# Designing a minibinder for a bacterial PTS EIIB type-3 domain-containing protein

The target, a PTS EIIB type-3 domain-containing protein: MEIKITLVCAGGMSTSILVQKMQKAATQFYPNDTIRIVASAESKFKKLADETDILLLGPQVMYMKKKIEEQYADKGFPIVVINSVDYGMINGEKILNEAIHLVRK

The starting minibinder: SRKMEEKLKEIAKEMIELGEELIKKFPKYKDDGFFFKFGGEAILLLGEKALEAKKESSELLKKEVEDEELKESAEKILKLINQ

Modelled complex:
């Protein structure tokens, strides 16, 4: 099963580590799925919307959630703000597992 | 222990201060600033469990930045963690 996860945040070195940890967990715990994880700035997400099965928002952009929900209401993908503790711990496994659970509902 | 609790509070304080400095003064590292800020807050909430996750981001910041004050801040955090 192919699952496309887009993470919207400001970008940076720590965002790359989070994506890397999520991809490591995907390979380890979901070896029979194709899980694609990309990070994007909010301003560039429009081009990724049709290739997104779930949108994860970094907690620092949580204030944008309502606007993003309205802007992409017709796309149907869930939009979830990453828990700030999981973000701060760079807990890629937990973040990935919750995203997969929401997609598979 | 009381000594471990004081160590954790000191690490969290340094991380939050570094995070806020990055957010305010270093736009290139703004997202890293939020990782340090939320990471320090996670240490205050979860204690020792959160420490190991913070070594990796601190070492990366020390390695990647050219600003000497930021390198010193990251190194201070690493020294506190390794005490």
């Amino acid at each position: 099963m192919e699952i496309k996860i887009t993470l919207v945040c400001a970008g940076g070195m720590s965002t790359s580590i989070l994506v890397q940890k999520m991809q490591k967990a995907a390979t380890q715990f979901y070896p029979n799925d194709t899980i694609r994880i990309v990070a994007s700035a909010e301003s560039k997400f429009k081009k990724l919307a049709d290739e997104t099965d779930i949108l994860l928002l970094g907690p620092q952009v949580m204030y944008m959630k309502k606007k993003i929900e309205e802007q992409y209401a017709d796309k149907g993908f869930p939009i979830v703000v990453i828990n700030s503790v999981d973000y701060g711990m760079i807990n890629g496994e937990k973040i990935l597992n919750e995203a997969i659970h929401l997609v598979r509902k | 222990s009381r000594k471990m609790e004081e160590k954790l509070k000191e690490i969290a304080k340094e991380m939050i201060e570094l995070g806020e400095e990055l957010i305010k003064k270093f736009p290139k590292y703004k997202d890293d600033g939020f990782f340090f800020k939320f990471g320090g807050e996670a240490i205050l909430l979860l204690g020792e469990k959160a420490l190991e996750a913070k070594k990796e981001s601190s070492e990366l910041l020390k390695k990647e930045v050219e600003d000497e004050e930021l390198k010193e801040s990251a190194e201070k955090i690493l020294k506190l963690i390794n005490q």

Every structure and binding effect described here is a computed prediction, and nothing has been measured.

## The target's methionines and the loops at A10 and Q60

What does A50->M/E64->G do in the binder's helix 3? The mutant ranks lower than the start, which remains the reference, the best design so far. Binder A50 only grazes target M89 and binder E64 rests on target M13, but the mutant cannot be placed reliably. Crowding at 50 or a helix-loosening glycine at 64 could be responsible.

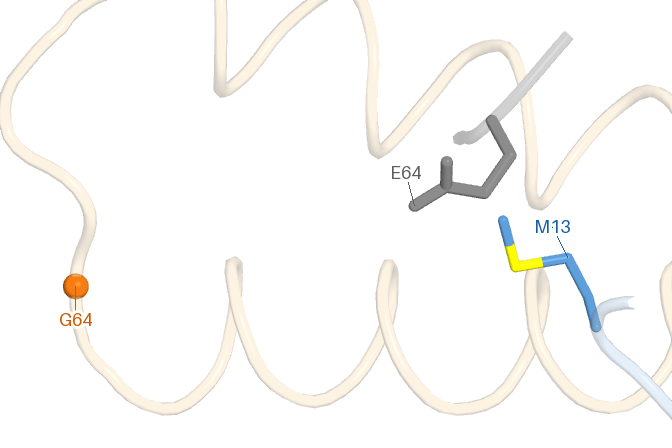
E64->G near target M13, overlaid on the earlier pose, with the old side chain gray, the new residue orange and the target blue. Dashes in these pictures mark polar contacts in a single prediction; the text follows the consensus of the predictions, so the two can differ.

Does K30->L, in helix 2, make a difference? The rank is about the same, and the swap is set aside. The lysine has no steady partner, whereas leucine touches target A10, apparently too small a gain to count here.

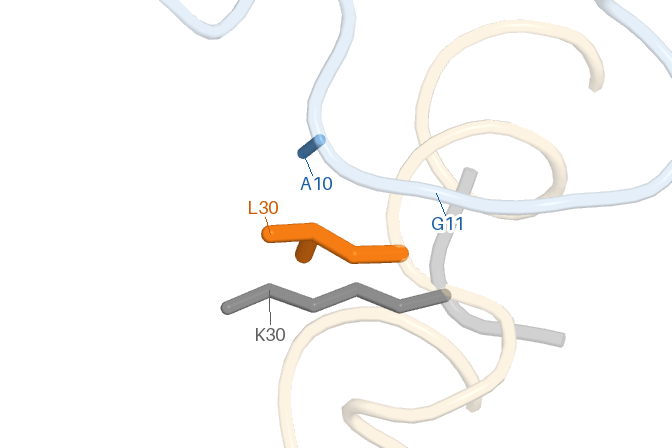
K30->L beside target A10 and G11.

What comes of adding a hydroxyl in helix 2 with F34->Y? This mutant ranks higher and becomes the reference. Both rings lie against target Q60. Elsewhere, binder D31 gains a backbone hydrogen bond to target G11, and helix 3 trades contacts with target M13 for others with I17 and I90. The benefit may come from a small resettling of the binder.

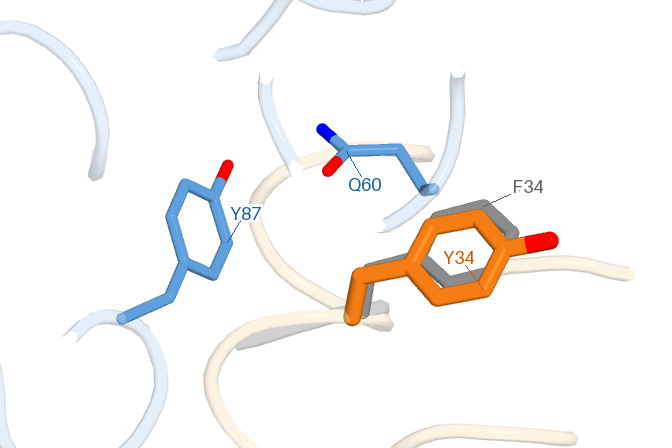
F34->Y with target Q60 and Y87.

Is there room for A53->L in helix 3? It ranks lower, so alanine stays. The alanine's methyl group sits against target M89, and with leucine no dependable pose emerges, suggesting that the fit is too close for a branched side chain.

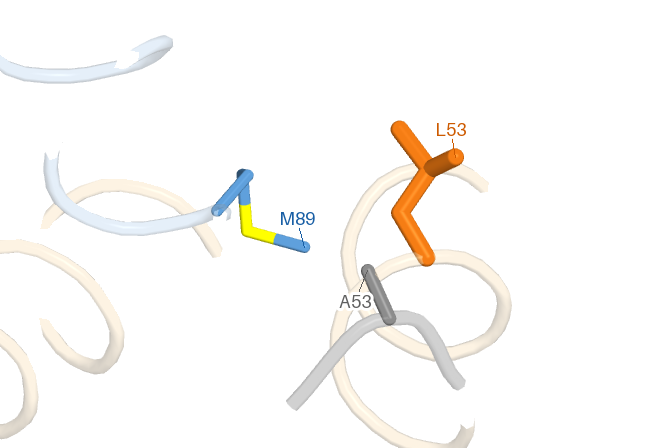
A53->L next to target M89.

How about removing a charge from helix 2 with D31->N? The mutant ranks about level with the reference, which keeps aspartate. Both side chains hydrogen-bond to target T15, Q60 and the G11 backbone, and asparagine also bonds to target Y87 while losing the bond to A10. Polar bonding appears to matter more here than charge itself.

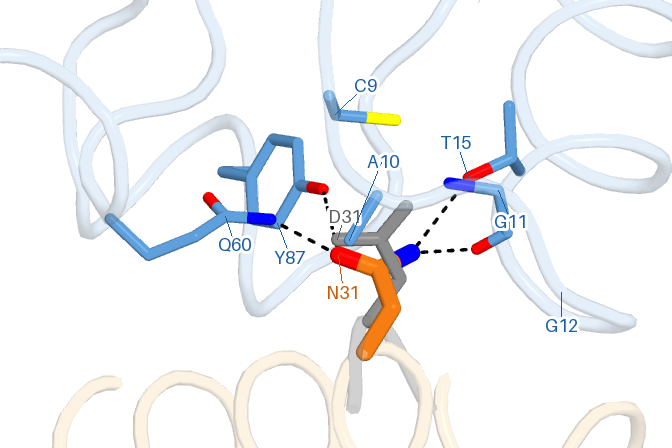
D31->N among target A10, G11, T15, Q60 and Y87.

What happens when helix 2 takes K30->L/F35->V? The pair ranks higher, and both swaps are carried forward. Binder L30 touches target A10, as the lysine does in this background, and adds a backbone hydrogen bond to target G11. The smaller V35 keeps target S14, Y87 and I90 but lets go of T15 and L18. K30->L alone changes little in the starting design, which hints at valine, but the backgrounds differ and the credit stays open.

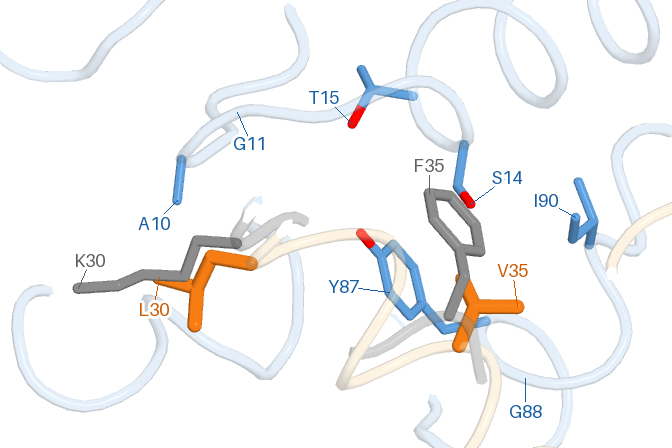
K30->L/F35->V with target A10, G11, S14, Y87 and I90.

Does the reversal Y34->F matter now? The rank hardly moves, and tyrosine is retained. Phenylalanine meets target Q60 and Y87, while binder D31 loses its backbone-to-backbone bond with target G11. With L30 and V35 in the binder, either ring seems to serve.

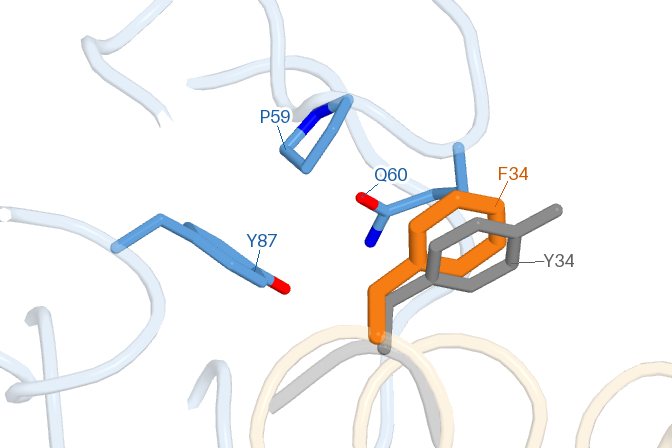
Y34->F beside target P59, Q60 and Y87.

How does D31->N/F38->R fare in the same helix? It ranks far lower and is dropped. In the reference, D31 bonds into the target loop at A10 and G11, and F38 lies on target P59 and S84; the mutant has no trustworthy pose. Since D31->N alone is tolerated in an earlier background, suspicion falls on replacing a flat, nonpolar ring with charged arginine, although the swaps may act together.

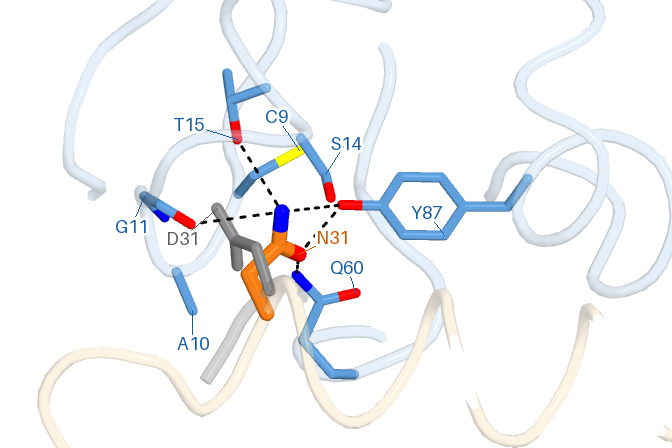
D31->N from the double mutant, near target A10, G11, T15 and Q60.

Can a nonpolar side chain of similar size stand in, as in D31->L? This mutant ranks far lower, and aspartate stays. Leucine's side chain cannot reproduce the hydrogen bonds to target T15, Q60 and the A10 and G11 backbone, and the binder's placement becomes uncertain. Leaving those polar groups without a partner is the likely cost.

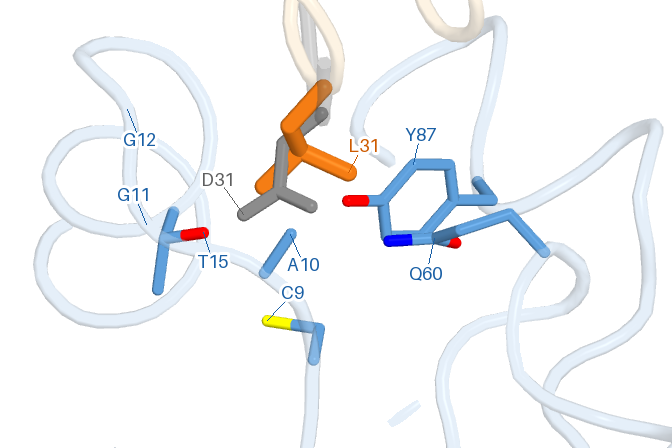
D31->L among target A10, G11, T15 and Q60.

## Around target G88 and S14, and away from the contact surface

What does K54->L change in helix 3? Its rank is much the same, so the lysine remains. Binder K54 hydrogen-bonds to the backbone of target G88, whereas leucine finds no lasting contact. That bond seems dispensable, perhaps because water can replace it.

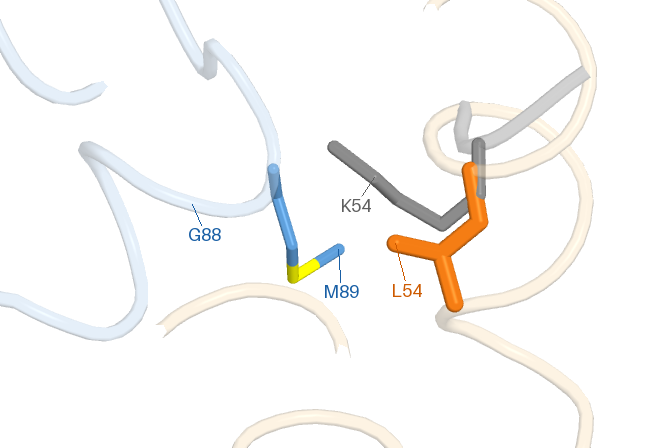
K54->L near target G88 and M89.

Does M4->K/A12->G, in helix 1, affect the outcome? The mutant ranks lower and is discarded. Neither position holds a steady contact with the target before or after, so the interface offers no explanation. Losing a hydrophobic methionine or introducing a flexible glycine might weaken the binder's own fold.

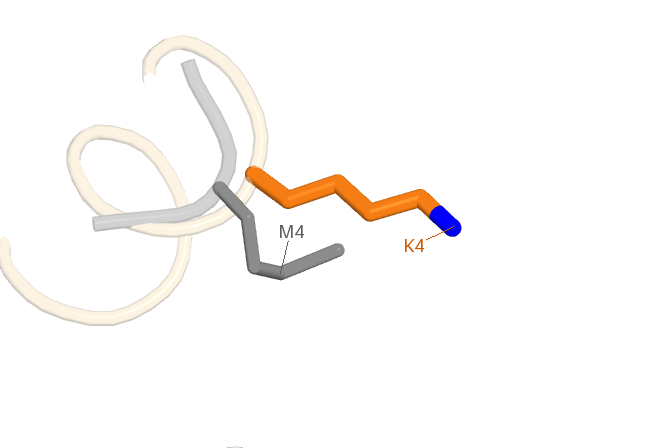
M4->K, with no target residue close enough to be drawn.

What if helix 2 loses a charge through D32->N? The result ranks far lower, leaving the reference unchanged. Binder D32 hydrogen-bonds to the backbone of target M13 and S14 and to the S14 side chain, and the asparagine version cannot be positioned with confidence. These target residues begin a helix, where exposed backbone NH groups favor a negative charge, which may be why a neutral amide substitutes poorly.

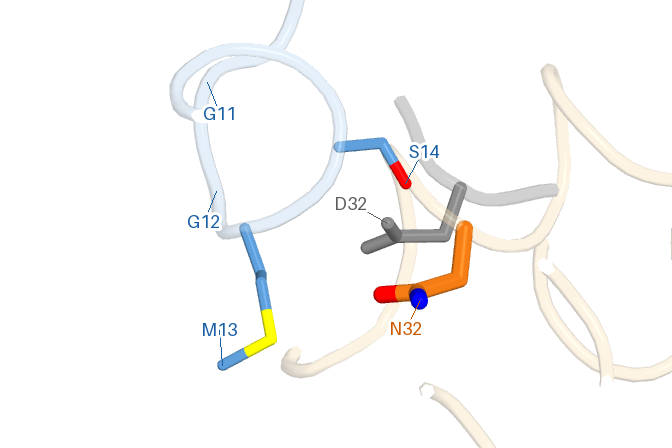
D32->N with target G11, G12, M13 and S14.

And if helix 3 gains a charge through S57->E? That ranks lower and is not kept. Serine just brushes target I90, and glutamate makes fuller contact, but binder E56 loses its salt bridge to target K21, and binder Y29 and E64 leave target M13. A carboxylate probably suits this nonpolar spot poorly.

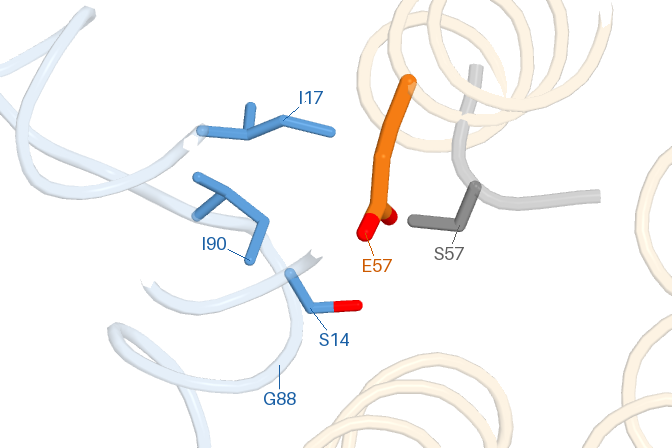
S57->E near target S14, I17, G88 and I90.

## Target M13, M89 and the surface between them

Where does E64->L, in helix 3, land? It ranks far higher and takes over as the reference. Glutamate and leucine both touch target M13, but leucine offers the methionine a wholly nonpolar surface, plausibly avoiding the cost of stripping water from a charge. Binder Y34, V35 and A42 also gain contacts with target Y87, G88 and V85, respectively.

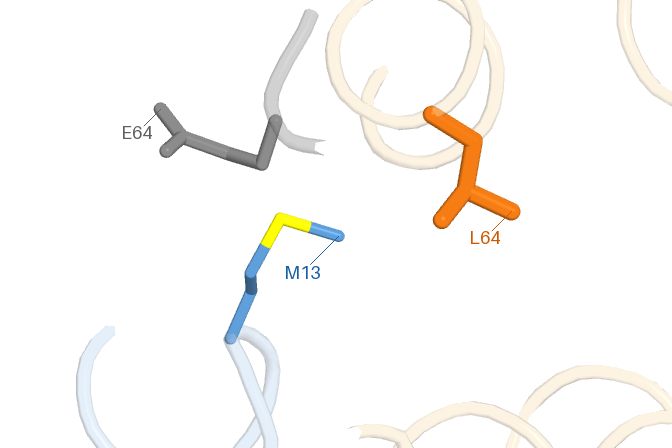
E64->L beside target M13, with the old binder laid onto the new pose.

What about a much larger side chain, S57->W? The mutant ranks higher, and tryptophan joins the reference. Serine has no steady partner at this point, whereas tryptophan lies against target M89 and hydrogen-bonds to the target's G88 backbone. Unlike glutamate, it combines a broad nonpolar face with a hydrogen-bond donor, which may explain their opposite outcomes.

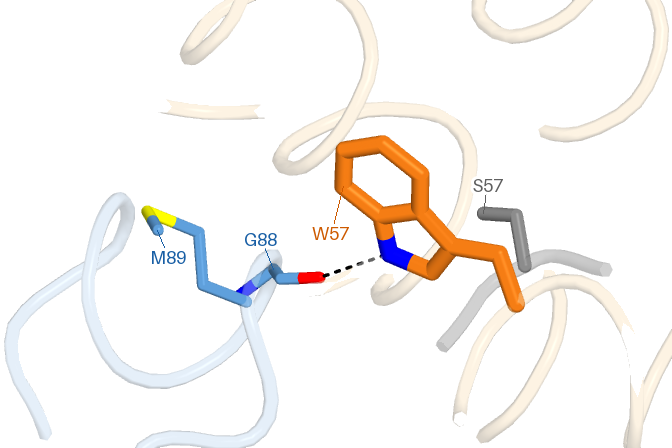
S57->W with target G88 and M89.

How does the same ring do in helix 2, as D31->W? It ranks lower, so D31 is kept. Tryptophan touches target C9, A10, Q60 and V61 but makes none of aspartate's hydrogen bonds. As with leucine, nonpolar bulk appears unable to repay the loss of that network.

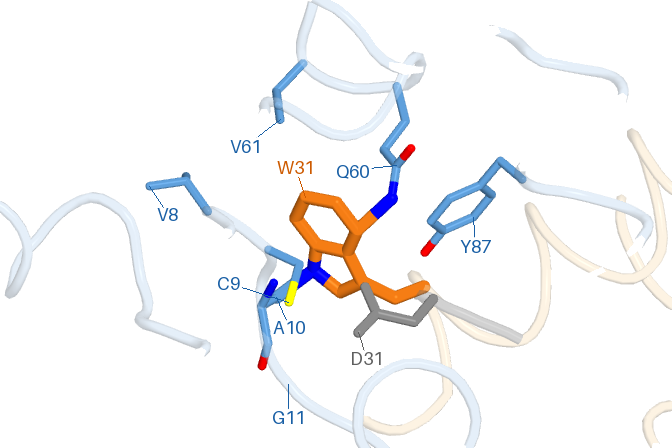
D31->W among target C9, A10, Q60 and V61.

Does E59->W, in helix 3, shift the ranking? It roughly ties with the reference and is not adopted. Glutamate touches target I17, and tryptophan reaches target M13 as well. Other binder residues already cover that methionine, so the extra contact may be redundant.

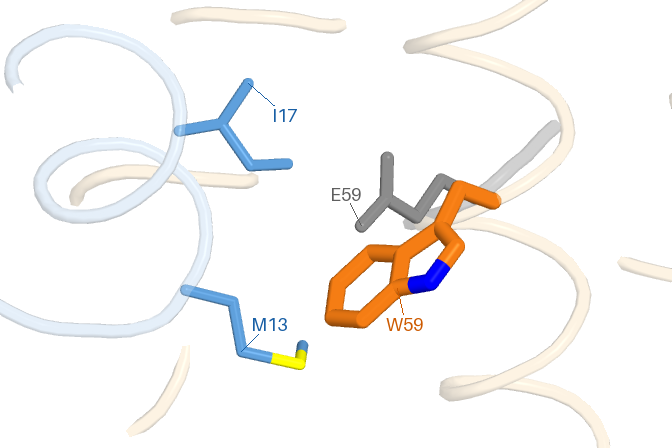
E59->W near target M13 and I17.

What follows from D32->N/V35->F in helix 2? The pair ranks lower, and neither swap is kept. Binder N32 loses aspartate's hold on target M13 and S14, while F35 reaches target I17 and L18 and gives up G88. Binder D31 picks up bonds to the target's G12 and M13 backbone but loses T15. The earlier D32->N result makes the lost carboxylate a likely cause, though phenylalanine's share is unresolved.

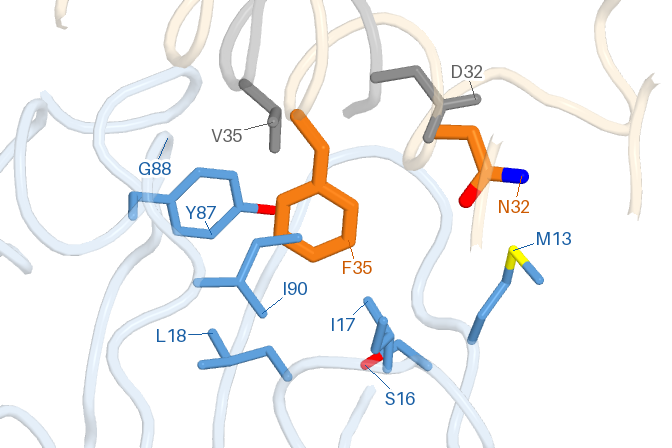
D32->N/V35->F with target M13, I17, L18, Y87 and I90.

Does a nonpolar swap, E52->L, matter in helix 3? The rank is essentially unchanged, and glutamate stays. Both side chains only skim target M89, probably too lightly for their chemistry to count.

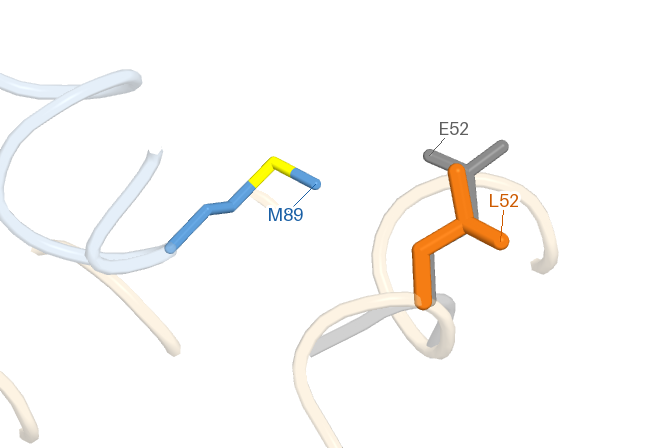
E52->L next to target M89.

## The whole interface

The best design carries K30->L/F34->Y/F35->V/S57->W/E64->L. It ranks far higher than the start, and its interface is predicted with confidence.

Its sequence: SRKMEEKLKEIAKEMIELGEELIKKFPKYLDDGYVFKFGGEAILLLGEKALEAKKEWSELLKKLVEDEELKESAEKILKLINQ

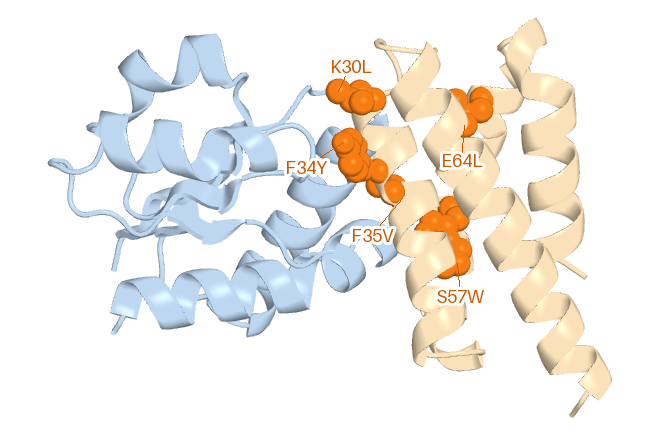
The final complex, with the target pale blue, the binder pale orange and the side chains that differ from the start as orange spheres.

The predictions favor a polar center on the binder's helix 2. Position 31 calls for a small hydrogen-bonding side chain, aspartate or, in the one background where it is tried alone, asparagine, to meet target G11, T15 and Q60. Position 32 calls for aspartate at the start of the target helix bearing M13 and S14. Around these, the favored binder has an aromatic ring at 34 against target Q60, phenylalanine at 38 against target P59, and L30 together with V35.

On helix 3, predicted binding benefits from nonpolar cover for the target's methionines: leucine at 64 for M13, and tryptophan at 57 with a small alanine at 53 for M89. Hydrophobic swaps at binder positions 52, 54 and 59 bring no clear benefit. The predictions argue against nonpolar bulk at 31, a neutral amide at 32, leucine at 53 and glutamate at 57. Arginine at 38 and glycine within the helices also deserve caution, though that evidence comes only from paired swaps.